# Substitutions in a minibinder against a PaaI family thioesterase

The binder covers a patch of β-strands and adjoining loops on a PaaI family thioesterase from the Bacteroidota/Chlorobiota group. Here valine, isoleucine and leucine side chains lie among polar and mostly basic neighbours. All structures and binding outcomes below are computed, not measured.

Target: MQLNIEKLQHLIGKNSQSYGSPVMKWLNPTLISVNEKGLTYKYLIRNEMTNPSGKLHGGISALIIDDAIGATMIAFNENFIFVTVNNNIDYKSAVDEGETIIAETSILESENRIITVQCDIWNEDKSKIVAKGTSKLLKRPR

Starting binder, 66 residues: QDPRSKNHSNYEALRRYLEEDRGDDPVARRVLARLLEVMRAGGTDAAYTAFFNGLSDEEAAVIPPQ

The two are predicted to dock like this:
Amino acid sequence: MQLNIEKLQHLIGKNSQSYGSPVMKWLNPTLISVNEKGLTYKYLIRNEMTNPSGKLHGGISALIIDDAIGATMIAFNENFIFVTVNNNIDYKSAVDEGETIIAETSILESENRIITVQCDIWNEDKSKIVAKGTSKLLKRPR
Amino acid sequence: QDPRSKNHSNYEALRRYLEEDRGDDPVARRVLARLLEVMRAGGTDAAYTAFFNGLSDEEAAVIPPQ
Repeated sequence: MQLNIEKLQHLIGKNSQSYGSPVMKWLNPTLISVNEKGLTYKYLIRNEMTNPSGKLHGGISALIIDDAIGATMIAFNENFIFVTVNNNIDYKSAVDEGETIIAETSILESENRIITVQCDIWNEDKSKIVAKGTSKLLKRPR
Repeated sequence: QDPRSKNHSNYEALRRYLEEDRGDDPVARRVLARLLEVMRAGGTDAAYTAFFNGLSDEEAAVIPPQ
């Protein structure tokens, strides 16, 4: 069974408990939208995602970015394996426990072997950027 | 920080994998030789991207999942 854009549209508004990988289920995002360029997810920042100061761990931001980009590749590219060969993440602002964040992915470029995908994490009203990630993924045959 | 130095460290694990784990595979040796050329030249992000984009299906298949 393959996921595709039409199937993802039926999941809008639902959290990942019924369909996600183990790590995605742990992150527990709600799918907000699907379009031709990417996916948008919403996350509640739980206590176990925070550092000792009560702020979202940078490592959790990196996990969110990686997971959302992986979900994007599965949704748009069904016949290939994708291997991350480069990640770059800029951390921009802090997020408190109990806040909601928005992760938006965008396929920026699709070359012969390299797909470039961006994931931006925003606060809930999108007034502040939390982190920006760009990944290069190698498209390889199965 | 020098982007070329960051790129070198990003791809060092791939270099070790191809050399140490796949050293008996002629395809992996060919891929390694081309990777080393980019690393030795202090390759830019664009040079590494071009390296990957130039791989055949057979060559791409030796790159391990991350």

Substitutions always refer to the binder. Each mutant is compared with the parent sequence, the best design up to that point.

1. Bottom line on F52L, A60Q and P64V: poorer predicted binding. In the parent sequence, F52 of helix 3 rests on target V85, I114 and L138, A60 of helix 4 meets R113 and R140, and loop residue P64 grazes V83. The mutant has no reliable pose. A smaller leucine or bulkier glutamine could spoil the fit, but their effects cannot be separated.

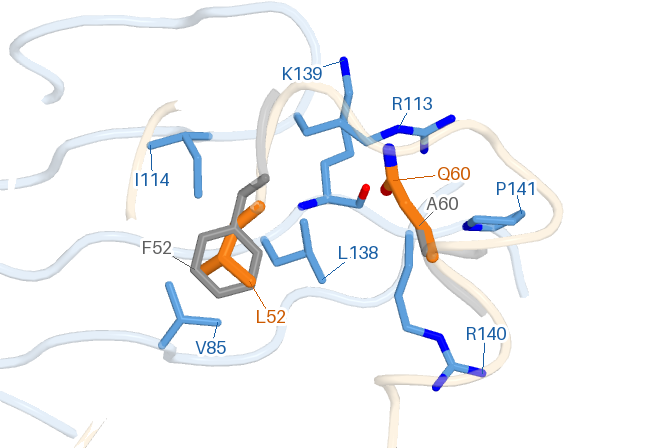
F52L and A60Q overlaid on the parent's pose near V85, R113, I114, L138 and R140, with old side chains gray, new ones orange and target residues blue. These views use one predicted model apiece and draw its polar contacts as dashes; the text goes by what most predictions agree on, which may be fewer bonds.

2. For the N53V/A61Q mutant, the modelled interface binds worse. N53, in helix 3, hydrogen-bonds to target E111 and the backbone of R113 and I114, while the main chain of A61, in helix 4, bonds to R140. No dependable pose emerges. Valine cannot form asparagine's side-chain bonds, a plausible but unisolated cause.

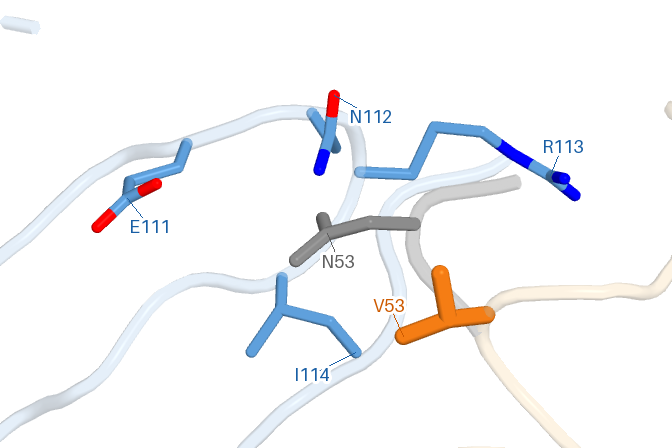
N53V beside target E111, N112, R113 and I114.

3. The L55E/D57L/P64Q mutant loses much of its predicted affinity. The backbone of loop residue L55 originally bonds to target R113, and D57 of helix 4 forms a salt bridge with the same arginine. Leucine cannot supply that charge, though with three substitutions and an uncertain pose, the cause stays open.

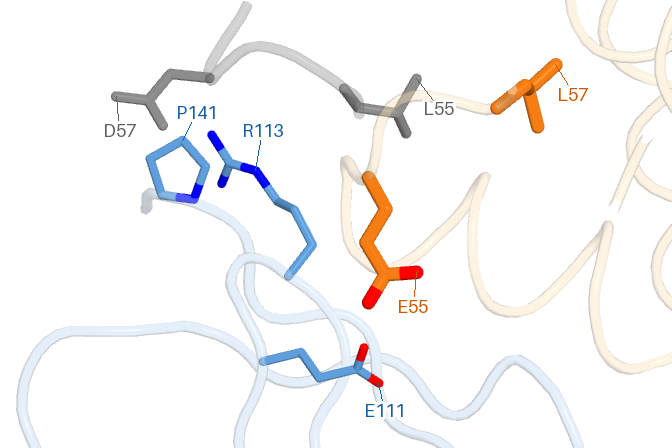
D57L and L55E overlaid on the parent's pose near target E111, R113 and P141.

4. If the binder takes on D57Q alone, its engagement will likely be impaired. The aspartate pairs with target R113 and touches P141, whereas the glutamine mutant cannot be placed reliably. Glutamine is polar but neutral, which suggests that the negative charge matters.

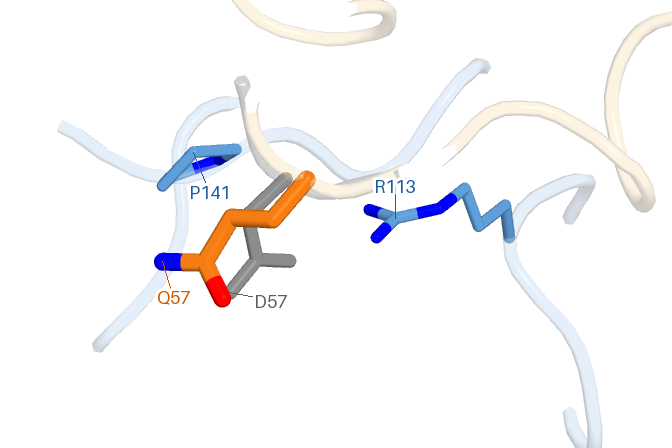
D57Q beside target R113 and P141.

5. The F52Y/I63A/Q66H mutant's predicted binding parallels that of the parent sequence. Tyrosine keeps phenylalanine's three hydrophobic partners, and terminal H66 still touches target V83. In the final loop, A63 gives up packing on L138 but retains the backbone bond to R140. Binder N7 and Y11 gain contacts around target N86, while the K6 bond to N88 and D57 packing on P141 disappear. These shifts may offset each other.

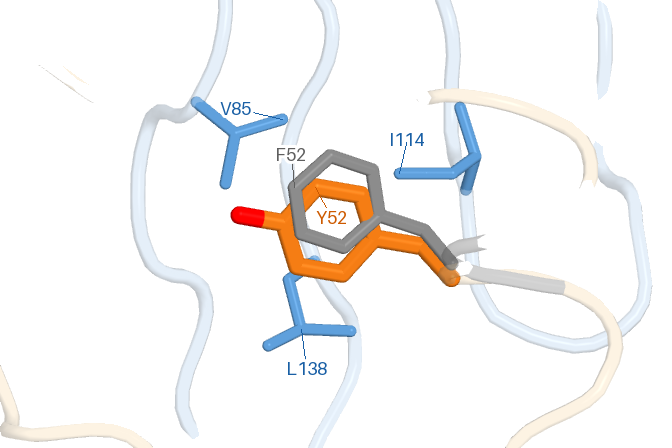
F52Y beside target V85, I114 and L138.

6. Our model suggests that Q66N enhances recognition of the target. Glutamine only packs against target V83; asparagine also touches T84 and hydrogen-bonds to its backbone, although binder D57 leaves P141. The shorter side chain apparently positions its amide better against the strand. Q66N enters the parent sequence.

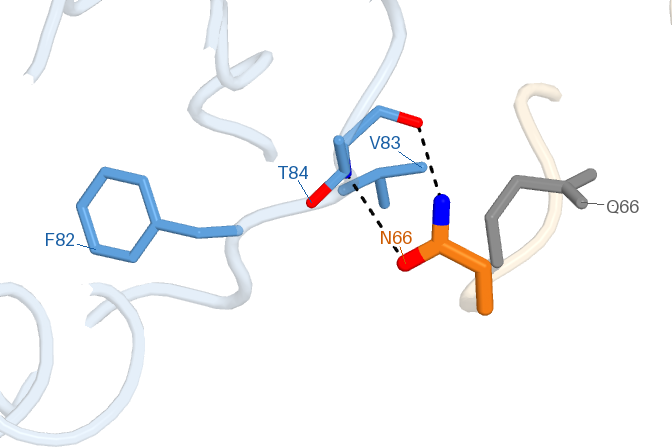
Q66N beside target F82, V83 and T84.

7. Bottom line on A61R: predicted binding essentially unaffected. Arginine keeps alanine's main-chain bond to target R140 and also reaches P141 and the backbone of R142, while binder D57 regains P141. The added contacts bring no clear benefit, and the substitution is set aside.

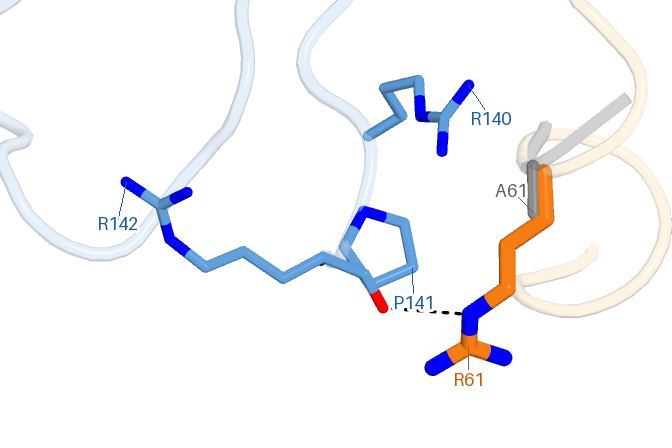
A61R beside target R140, P141 and R142.

8. For the F52M/N53D/L55A mutant, the interface is predicted to bind worse. Methionine holds target V85 and L138 but loses I114. D53 keeps the bonds to the target backbone, yet puts a negative charge where asparagine bonded to E111. A55 still bonds to R113, and binder Y48 gains V85. Repulsion and thinner packing may both contribute.

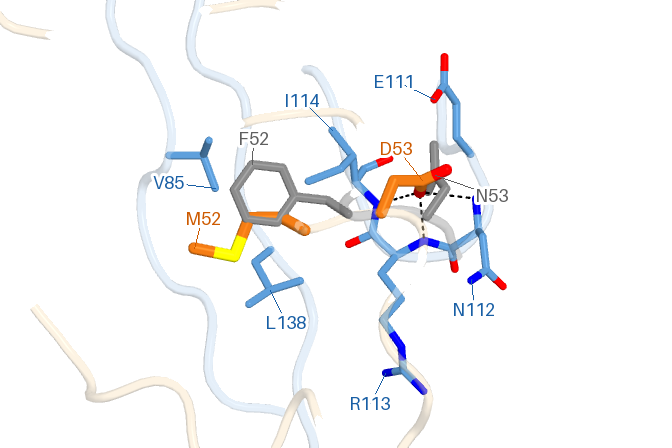
N53D and F52M near target V85, E111, N112, R113, I114 and L138.

9. The H8A/M39Y/A61R mutant gains predicted affinity. Positions 8 and 39, in helices 1 and 2, make no lasting target contact before or after. R61 again reaches P141 and R142, and binder N7 now hydrogen-bonds to target N86 and the N87 backbone. Since A61R alone is neutral, the other substitutions may help indirectly. All three are carried forward.

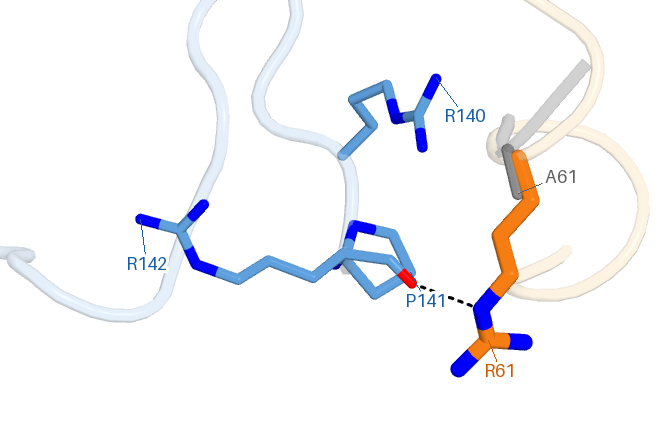
A61R beside target R140, P141 and R142.

10. If the binder takes on E19A, Y48F and L55F, its engagement will likely be severely impaired. Positions 19 and 48, in helices 1 and 3, stay off the target. F55 keeps leucine's backbone bond to R113 and adds packing on L138. Despite small gains at binder K6 and N66, N7 loses part of its hold and Y11 loses its bond to the V85 backbone.

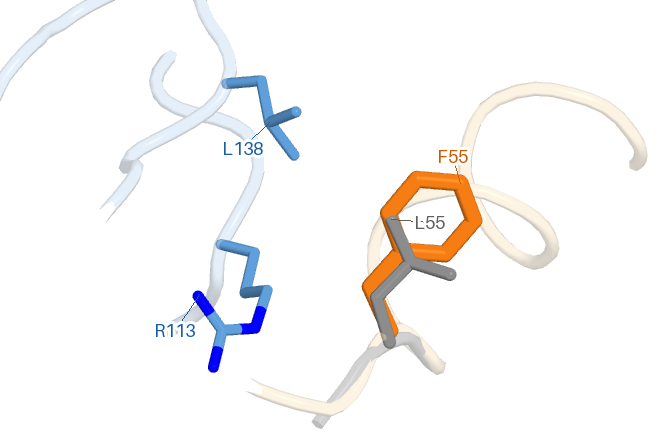
L55F beside target R113 and L138.

11. With L55F alone, predicted binding falls below that of the parent sequence. The larger ring packs on target R113 and L138, and binder P65 meets R140, but N7 lets go of N86 and N87. The local gain seems to come at a cost across the interface.

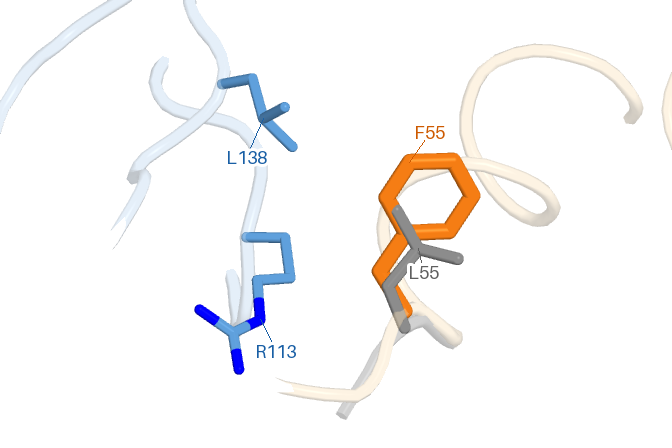
L55F beside target R113 and L138.

12. Our model suggests that R40D with L55F hinders recognition. Position 40, in helix 2, contacts the target in neither form. The F55 and P65 packing recurs, and binder D45 forms a salt bridge with target K136, but the N7 contacts are again lost.

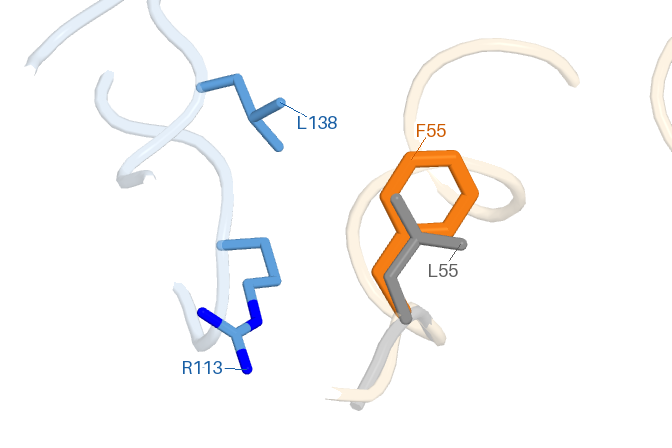
L55F beside target R113 and L138.

13. Bottom line on Y11R and I63W: much poorer predicted binding. Y11, in helix 1, packs on target V85 and hydrogen-bonds to its backbone and to N86; arginine does none of this. W63 keeps isoleucine's contacts with L138 and R140. Binder N7 detaches, and R61 approaches the like-charged R140. Losing the tyrosine is a likely, though unisolated, cause.

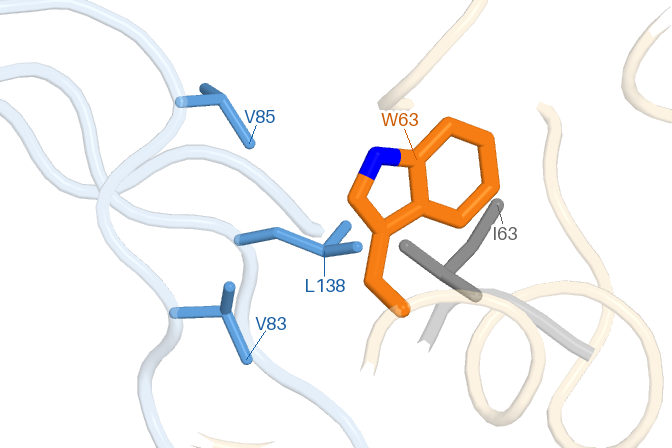
I63W beside target V83, V85 and L138.

14. For the R15Y/G54D mutant, the modelled interface binds far worse. Neither position, in helices 1 and 3 respectively, holds the target before or after, yet binder N7 loses N86 and N87. Direct contacts at the substituted sites do not explain this; the binder's own conformation may be disturbed.

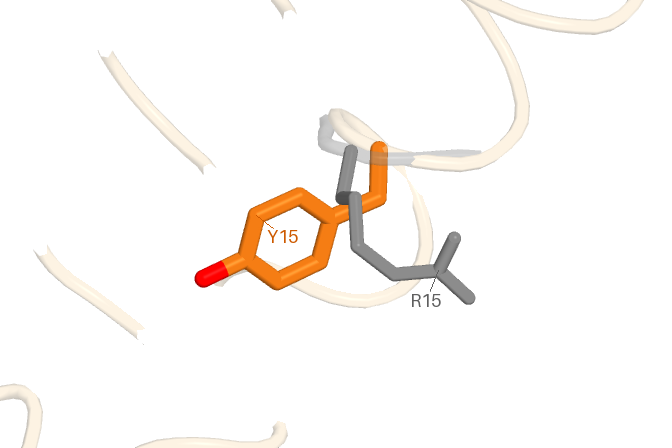
R15Y, with no target residue near enough to be drawn.

15. The G23A/L55F mutant keeps roughly its predicted affinity. Loop position 23 stays away from the target. F55 again adds packing on R113 and L138, and P65 on R140, this time with the N7 contacts intact. That may explain why the penalty disappears, but the parent sequence stands.

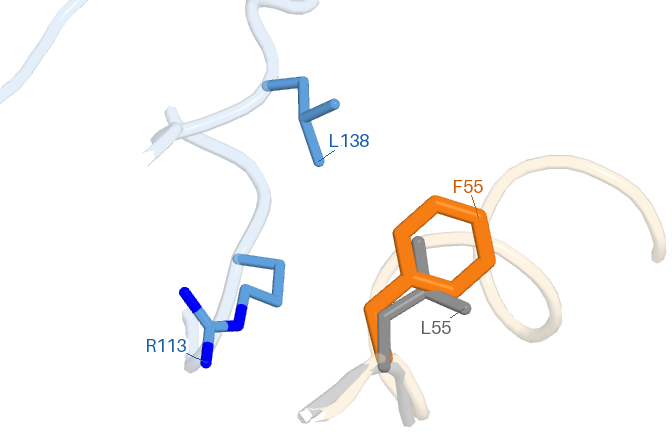
L55F beside target R113 and L138.

16. If the binder takes on R61E, its engagement will likely be impaired. Glutamate still touches target P141 but loses the hydrogen bonds to R140 and R142. An acid might seem suited to two nearby arginines, yet no salt bridge forms, so geometry appears to outweigh charge here.

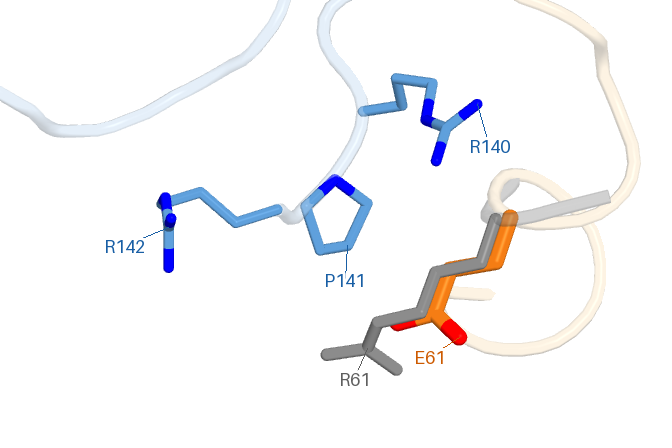
R61E beside target R140, P141 and R142.

17. The R15Y/L55F mutant's predicted binding falls far short of the parent's. Position 15 remains out of contact. F55 packs on target R113 but misses L138, and although P65 meets R140, N7 detaches. Both mutants containing R15Y fare very poorly, hinting at a structural role for this arginine.

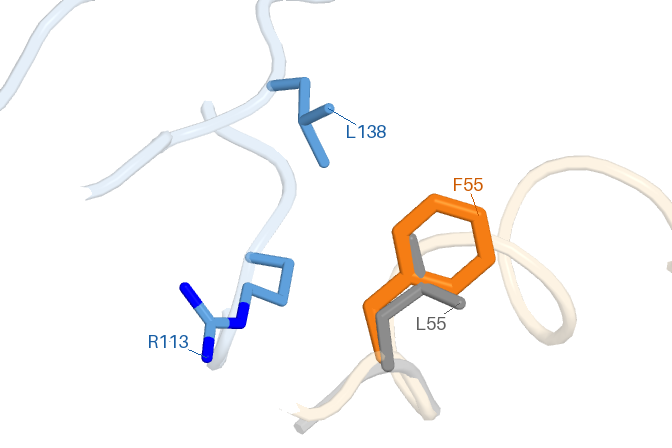
L55F beside target R113 and L138.

18. Our model suggests that D2E with L55F enhances recognition. Position 2, in the opening loop, makes no persistent contact as either acid. F55 packs on target R113 and L138, binder P65 on R140 and T49 on K136, while N7 stays engaged. Since L55F alone is unfavorable, D2E seems to help it indirectly, by means the contacts do not reveal. Both are carried forward.

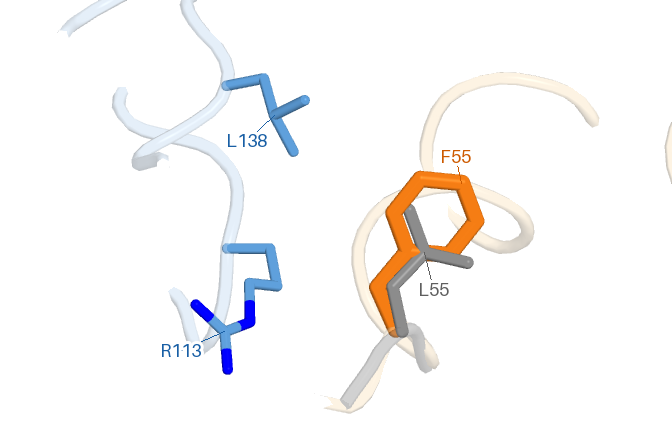
L55F beside target R113 and L138.

19. Bottom line on K6N, N53F and P65E: much poorer predicted binding. In the parent sequence, loop residues K6 and P65 respectively brush target N88 and pack on R140, while N53 bonds to E111 and the neighbouring backbone. The mutant yields no trustworthy pose. A bulky nonpolar ring seems ill suited to N53's polar site, though the other substitutions may contribute.

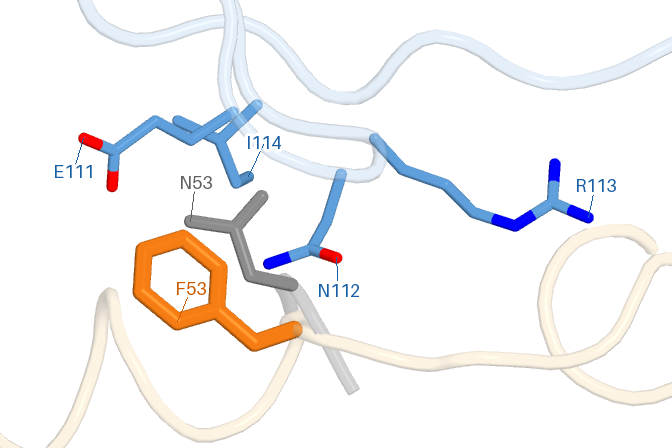
N53F beside target E111, N112, R113 and I114.

The best design overall is mutant 18, carrying D2E, H8A, M39Y, L55F, A61R and Q66N. It has a confidently modelled interface and is predicted to bind far better than the starting binder.

Final binder: QEPRSKNASNYEALRRYLEEDRGDDPVARRVLARLLEVYRAGGTDAAYTAFFNGFSDEEARVIPPN

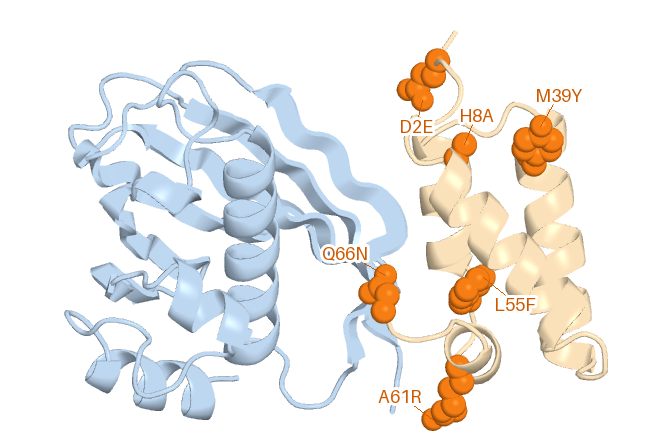
The final complex, with the target pale blue, the binder pale orange and side chains that differ from the start as orange spheres.

Against this target, the predictions favor a hydrophobic centre surrounded by well-placed polar groups. An aromatic residue at binder position 52 covers target V85, I114 and L138, supported by T49 and I63. Around it, they favor Y11 on V85, N7 at N86 and N87, N53 at the E111 loop, acidic D57 opposite R113, and the short amide of N66 at the T84 backbone. Position 61 accepts alanine or arginine, and phenylalanine at 55 appears useful only in some backgrounds that preserve the N7 contacts.

The predictions argue against neutralizing D57 or placing glutamate at 61. Less directly, since these substitutions come in combinations, they disfavor replacing Y11, R15 or N53 and removing the ring at 52. They also warn against adding packing at one edge of the interface at the expense of hydrogen bonds at the other.